Client: The target is a MarR family transcriptional regulator: MDQDPLAFRLFNEIGIISQLSAAIMTRVLPHGLSMAQFGVLNHFVRLGGERTPAKLANAFQVTRGAMTNTLTRLEAQGFVSLRADPDDGRGKIVQITDAGRQAREDALAVLMHEVAKLDGKVNWADIEEMLPKLEALRKILDEERFKAD

The starting design is a 94-residue minibinder: QEFEFDPSSDDLNELFDQFEKVYDEVLVALFEAKSSDEILDAFAQFTEIYEQFKERLAEFKEENPDDEQIDDYLKDIEFLYNQLEFFAEYLLDQ

Predicted complex (target, then binder):
């Protein structure tokens, strides 16, 4: 048969869905936010605390330079603050500001408005059944990357 | 549609910032495209911008051969390019 293997079809589908959703989000993000900038704000809102640029770069699987650029733009807009790391004379500590939290809330509200346009087209009960299966797969893949295949 | 990238800057971080902006704009243009011609046009422009930035990175590397940030940016832009190539190919197959 000419159909691609199941695992390849799955990963291919996930990749395309990721691109489609990213395009929708990018089109509607407020405050001139890029996807990279929104991702960082969302990370802080979801996980709390303070981060170094190196930890953020690792979390988002981008280079230190790319993350520094994103953080510089966010700081210029007042959405994060950077201060010297007392334990690393050359390092910085990053923290989201109240303005940054508000910008993330604004972005989420606009995104939910866009998602509402899918009502009647997407079976949300099917999505609820799908989510635990996707979470299980993500956990397996996360664990495998640390075991050095 | 027209995407703007000015490769003449001597600020590598500014160039990368421009490239990320172009990536986002091309992503949306591919998503909104209504014909194969629009897909091909948007992706061809992205390819040209990618090649321009690669050429500038090569120039920075020649002047700063030990700078690991340049190597990191090369990896980053190749990843981004491959992502939009994958998406464009999918759309063209529809």
């Amino acid at each position: 048969m000419d159909q691609d293997p199941l695992a390849f079809r799955l990963f291919n589908e996930i990749g395309i869905i990721s691109q489609l959703s990213a395009a929708i989000m990018t089109r509607v993000l407020p405050h001139g936010l890029s996807m990279a900038q929104f991702g960082v704000l969302n990370h802080f809102v979801r996980l709390g605390g303070e981060r170094t640029p190196a930890k953020l770069a690792n979390a988002f699987q981008v280079t230190r330079g790319a993350m520094t650029n994103t953080l510089t733009r966010l700081e210029a807009q007042g959405f994060v603050s950077l201060r010297a790391d007392p334990d690393d004379g050359r390092g910085k500590i990053v923290q989201i500001t109240d303005a940054g939290r508000q910008a993330r809330e604004d972005a989420l509200a606009v995104l939910m408005h866009e998602v509402a346009k899918l009502d009647g087209k997407v079976n949300w009960a099917d999505i609820e059944e799908m989510l635990p299966k996707l979470e299980a797969l993500r956990k397996i893949l996360d664990e495998e990357r640390f075991k050095a295949d | 549609q027209e995407f703007e990238f000015d490769p003449s800057s001597d600020d590598l971080n500014e160039l990368f910032d421009q490239f990320e902006k172009v990536y986002d704009e091309v992503l949306v243009a591919l998503f909104e495209a209504k014909s194969s011609d629009e897909i091909l046009d948007a992706f061809a422009q992205f390819t040209e911008i990618y090649e321009q930035f690669k050429e500038r990175l090569a120039e920075f590397k020649e002047e700063n051969p030990d700078d690991e940030q340049i190597d990191d940016y090369l990896k980053d832009i190749e990843f981004l390019y491959n992502q939009l190539e994958f998406f464009a190919e999918y759309l063209l197959d529809q």

How does it sit?

Consultant: It docks through helices 1 and 3. On helix 1, L27, V28 and F31 cover the target's helix from L20 to R27, while D17 and E32 form salt bridges with target R73 and R27, respectively. On helix 3, D72, Y73 and D76 meet the target around T63 and N69, and F86, F87 and Y90 lie along its N12 to L20 stretch. All structures and outcomes here are computed, not measured, and may not reflect real binding.

Client: Is V28->H + Y73->Q deleterious to binding of the target?

Consultant: Yes, it is predicted to be strongly deleterious, so the starting design remains the parent sequence. V28 rests against target T26 and R27, whereas histidine keeps only R27. Glutamine loses the hydrogen bond from Y73 to target N69. Either loss could matter.

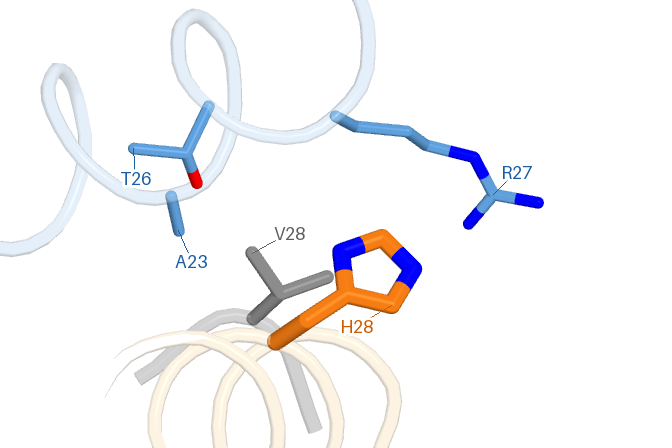
V28->H beside target A23, T26 and R27, with the old side chain gray, the new one orange and target residues blue. The close-ups each come from a single predicted structure, whose polar contacts are dashed; only those that persist from model to model count as bonds in the text.

Client: Does K21->D + Q83->K make the binder bind better?

Consultant: Yes, predicted binding goes up, and this mutant becomes the parent sequence. On helix 1, K21 has no lasting contact, but aspartate reverses the charge and pairs with target R73. On helix 3, Q83 only grazes target Q19, while lysine makes a backbone hydrogen bond with it. Either mutation may supply the gain.

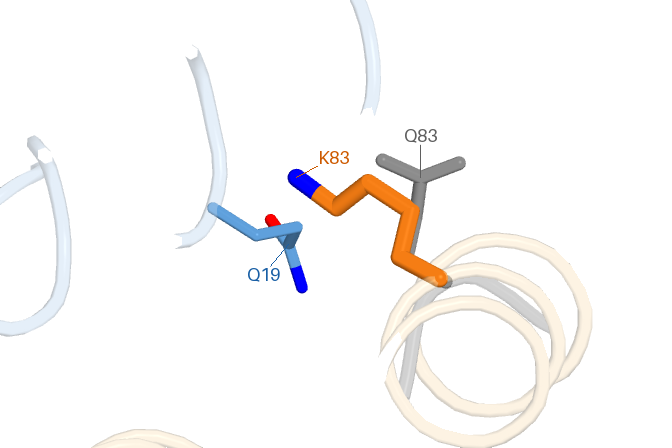
Q83->K beside target Q19.

Client: How do you rate L27->I + F87->L?

Consultant: Very harmful, according to the prediction, so neither is kept. Isoleucine branches closer to the backbone and trades target A22 for Q19, keeping A23. F87 spans target Q19 and L20, but the smaller leucine reaches only Q19, and binder F86 loses target G15. Poorer hydrophobic coverage is a plausible cause.

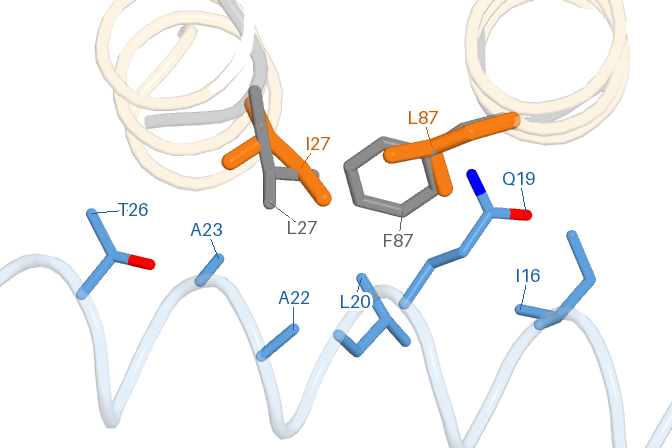
L27->I + F87->L among target Q19, L20, A22 and A23.

Client: Is N13->G + V28->L + Y73->L deleterious?

Consultant: Yes, modelled binding is worse, and the parent sequence stays. Binder position 13 skims target N69 either way. L28 loses target T26, and L73 gives up tyrosine's contact with target G65 and hydrogen bond to N69. Glycine may also destabilize helix 1.

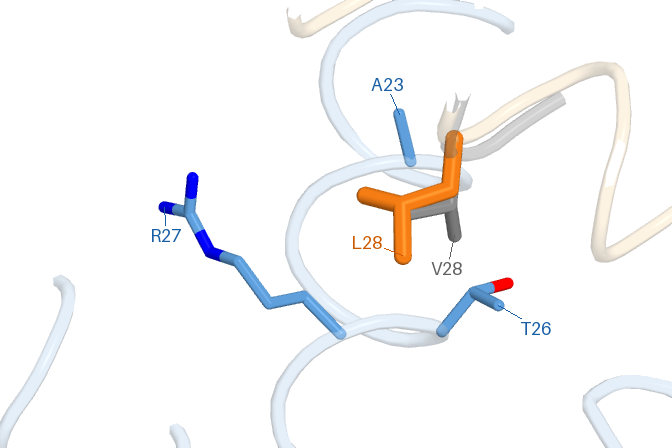
V28->L beside target A23, T26 and R27.

Client: Does L12->P + Y73->F improve binding?

Consultant: No, predicted binding stays about the same, and neither is carried forward. Binder position 12 stays off the target. Phenylalanine still lies against target G65 but lacks the hydroxyl that bonds to N69. The ring may matter more than that bond, though new contacts from binder D72 to target G65 and binder Y23 to target Q19 could compensate.

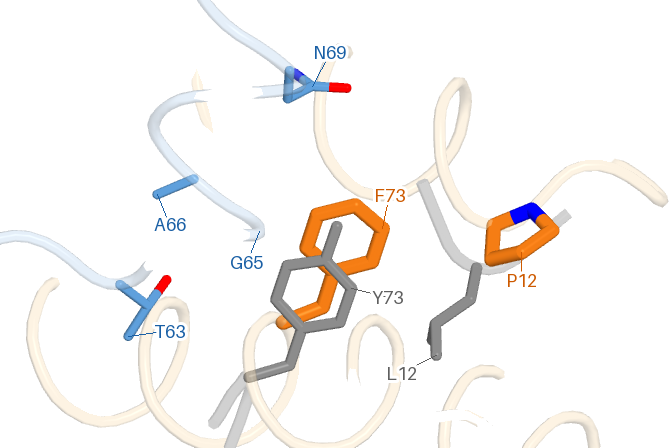
L12->P + Y73->F with target T63, G65, A66 and N69.

Client: Rate N13->L + D17->S as a modification.

Consultant: Beneficial, the prediction suggests, and it becomes the parent sequence. N13 only brushes target N69, whereas leucine settles against target T72. Serine replaces aspartate's salt bridge to target R73 with a hydrogen bond, and binder E20 gains a hydrogen bond to target N69. Added nonpolar contact and rearranged polar bonds may both help.

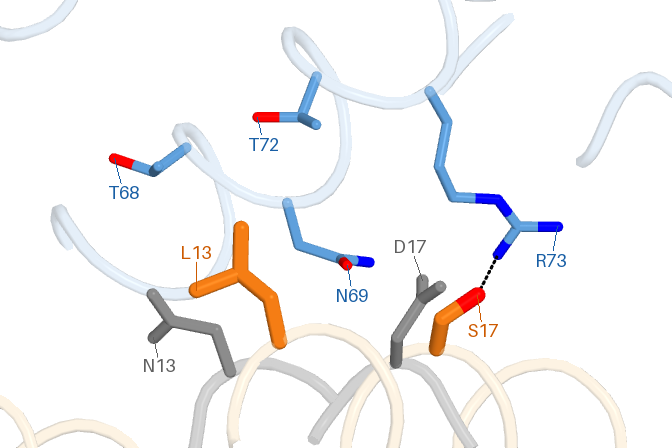
N13->L + D17->S beside target N69, T72 and R73.

Client: Is F31->Y + E63->A deleterious?

Consultant: No, it is predicted to be neutral, and the parent sequence stays. Tyrosine keeps the ring's hold on target L20, A23 and I24 but loses R27, so this hydrophobic patch seems to accept either ring. Binder position 63, on helix 2, is off the interface either way.

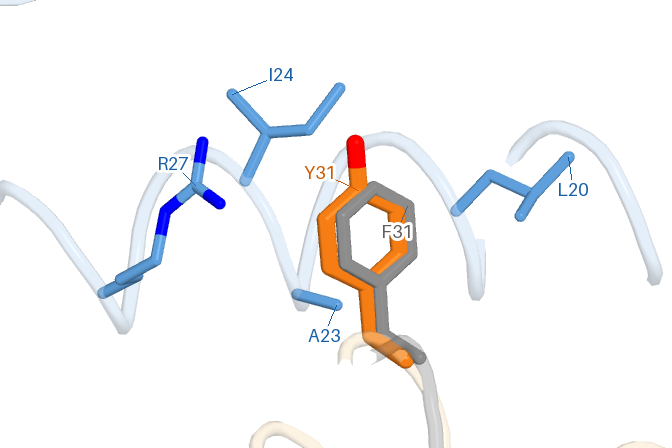
F31->Y beside target L20, A23, I24 and R27.

Client: Does F31->Y + Q69->L + Y73->F make it bind better?

Consultant: Yes, computed binding goes up, and all three enter the parent sequence. Y31 again loses target R27, and F73 stays on target G65. Unlike glutamine, L69 also reaches target G65, whose backbone now bonds to binder D72. Glycine leaves an exposed face that leucine could cover well. Since the ring swaps appear in earlier neutral mutants, L69 is a tempting explanation, but no mutant isolates it.

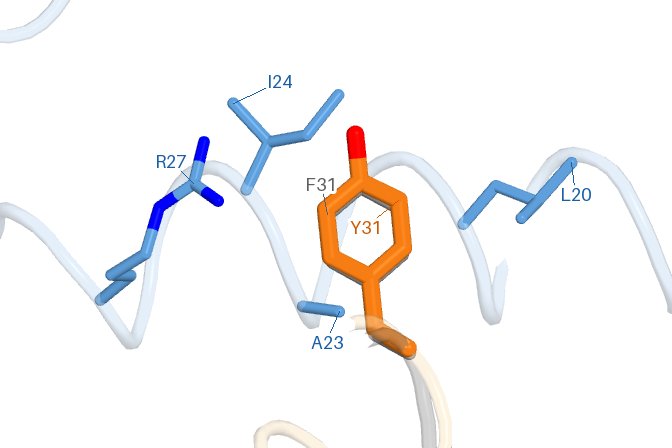
F31->Y with target L20, A23, I24 and R27.

Client: How would you rate D10->S + L84->Q?

Consultant: Neutral, as modelled, so neither is kept. Binder position 10 lies in a loop without steady target contact, and position 84 only grazes target Q19 with either side chain. Binder K83 loses its hydrogen bond to that residue at little apparent cost.

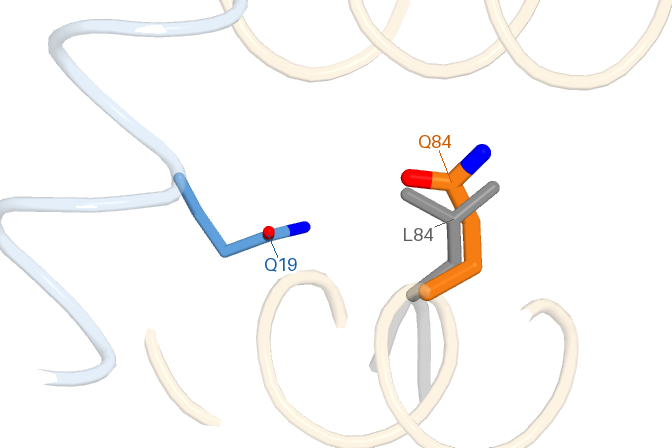
L84->Q beside target Q19.

Client: Is Q1->S + E55->A deleterious?

Consultant: No, it is expected to be neutral, and the parent sequence stands. Neither the binder's N-terminus nor this helix 2 position engages the target. Binder D76 gains a hydrogen bond to the backbone of target A66, without evident benefit.

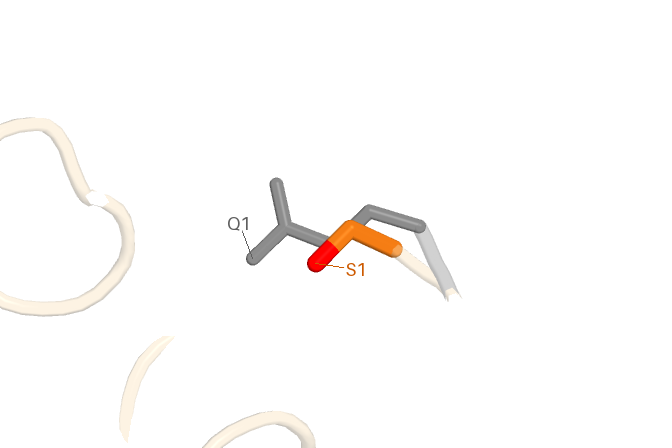
Q1->S, with no target residue close enough to draw.

Client: Does E4->D + E78->K strengthen binding?

Consultant: No, predicted binding stays about the same, and both are left behind. Shortening the loop acid and reversing a charge on helix 3 neither makes nor breaks a target contact.

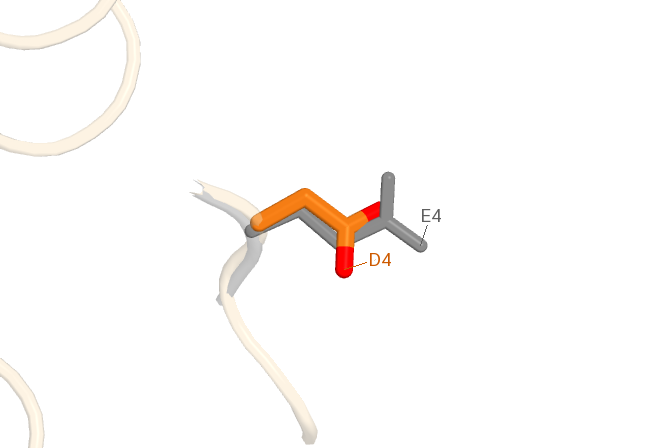
E4->D, with no target residue near enough to show.

Client: Rate F16->G + D72->L + F73->N.

Consultant: Very harmful, by the prediction, so the parent sequence stays. Glycine removes the ring resting on target N69. D72 contacts target T63 and bonds to the backbone of G65, a bond leucine's side chain cannot make. Asparagine loses the contact F73 has with target G65, and both new helix 3 residues merely brush target T63. The damage may be shared among all three.

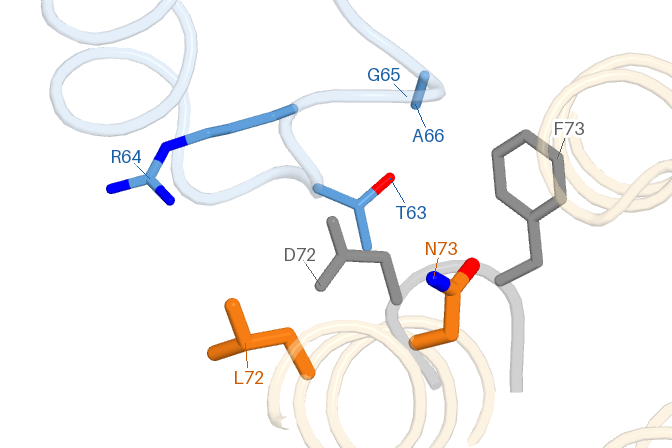
D72->L + F73->N beside target T63, R64, G65 and A66.

Client: Is S17->E + V28->E + F73->Q deleterious?

Consultant: Yes, predicted binding falls sharply, and none is kept. E17 gains a salt bridge with target R73 but forfeits serine's hydrogen bond to target N69. E28 loses target T26. Q73 leaves target G65, which also loses its contact with binder L69 and its bond to binder D72. The new charge pair apparently cannot offset these losses.

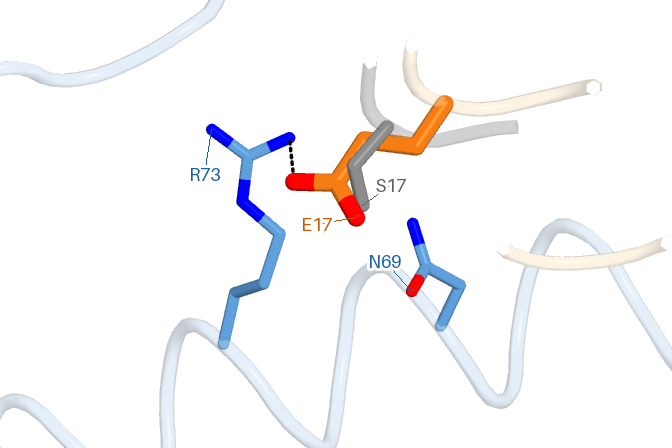
S17->E beside target N69 and R73.

Client: Does L13->T + F87->L make it bind better?

Consultant: No, it is predicted to bind worse, so the parent sequence stands. L13 now leans on target N69, which the shorter threonine scarcely reaches. L87 again loses target L20 while binder F86 loses target G15. That repeat suggests the larger ring supports this patch, though the mutation never appears alone.

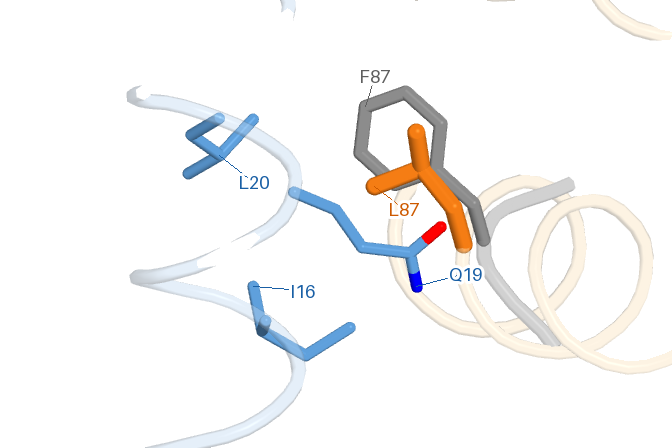
F87->L beside target I16, Q19 and L20.

Client: How do you rate E2->D + A58->E + F79->H?

Consultant: Neutral, as computed, and none is adopted. These binder positions, in a loop, helix 2 and helix 3, have no stable target contact before or after. The bond from binder D76 to the backbone of target A66 reappears, again without evident gain.

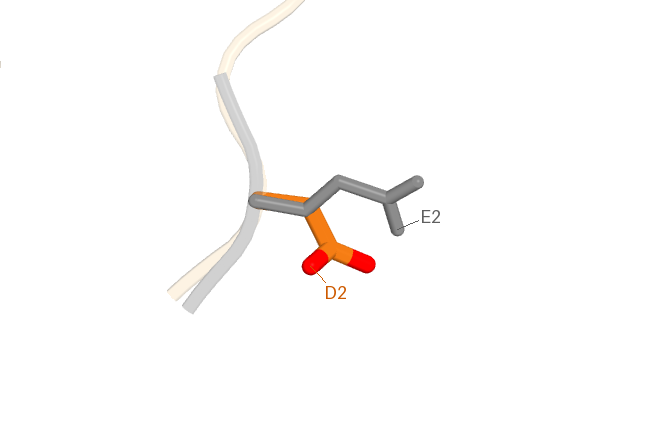
E2->D, with no target residue close enough to draw.

Client: Which design is best overall?

Consultant: The one carrying N13->L + D17->S + K21->D + F31->Y + Q69->L + Y73->F + Q83->K. It is predicted to bind far better than the start, with a confidently modelled interface.

Its sequence is: QEFEFDPSSDDLLELFSQFEDVYDEVLVALYEAKSSDEILDAFAQFTEIYEQFKERLAEFKEENPDDELIDDFLKDIEFLYNKLEFFAEYLLDQ

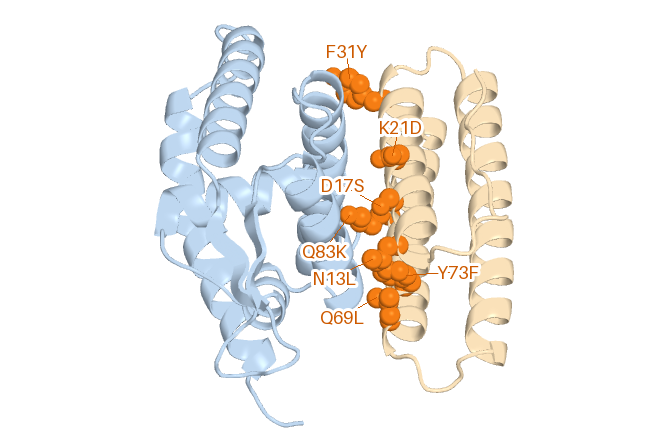
The final complex, with the target pale blue, the binder pale orange and side chains that differ from the start as orange spheres.

Client: What does this target want from a binder?

Consultant: The predictions favor nonpolar cover along the target's N12 to R27 stretch: binder L27, a compact V28 that reaches target T26, either phenylalanine or tyrosine at 31, and F87 on target L20. Binder F86 and Y90 extend this cover, though neither is varied.

Around target G65, they favor a ring at binder position 73, leucine at 69 and the hydrogen-bonding D72. Near target N69 and R73, they favor bulky nonpolar residues at binder positions 13 and 16, a small polar S17, and acids at 20 and 21 facing the arginine.

Because the mutations come in groups, these preferences are inferences. Changes confined to positions off the interface do little. The predictions argue against shrinking binder F87, replacing L27 or V28, putting glycine at 13 or 16, or removing the acid at 72 or the ring at 73.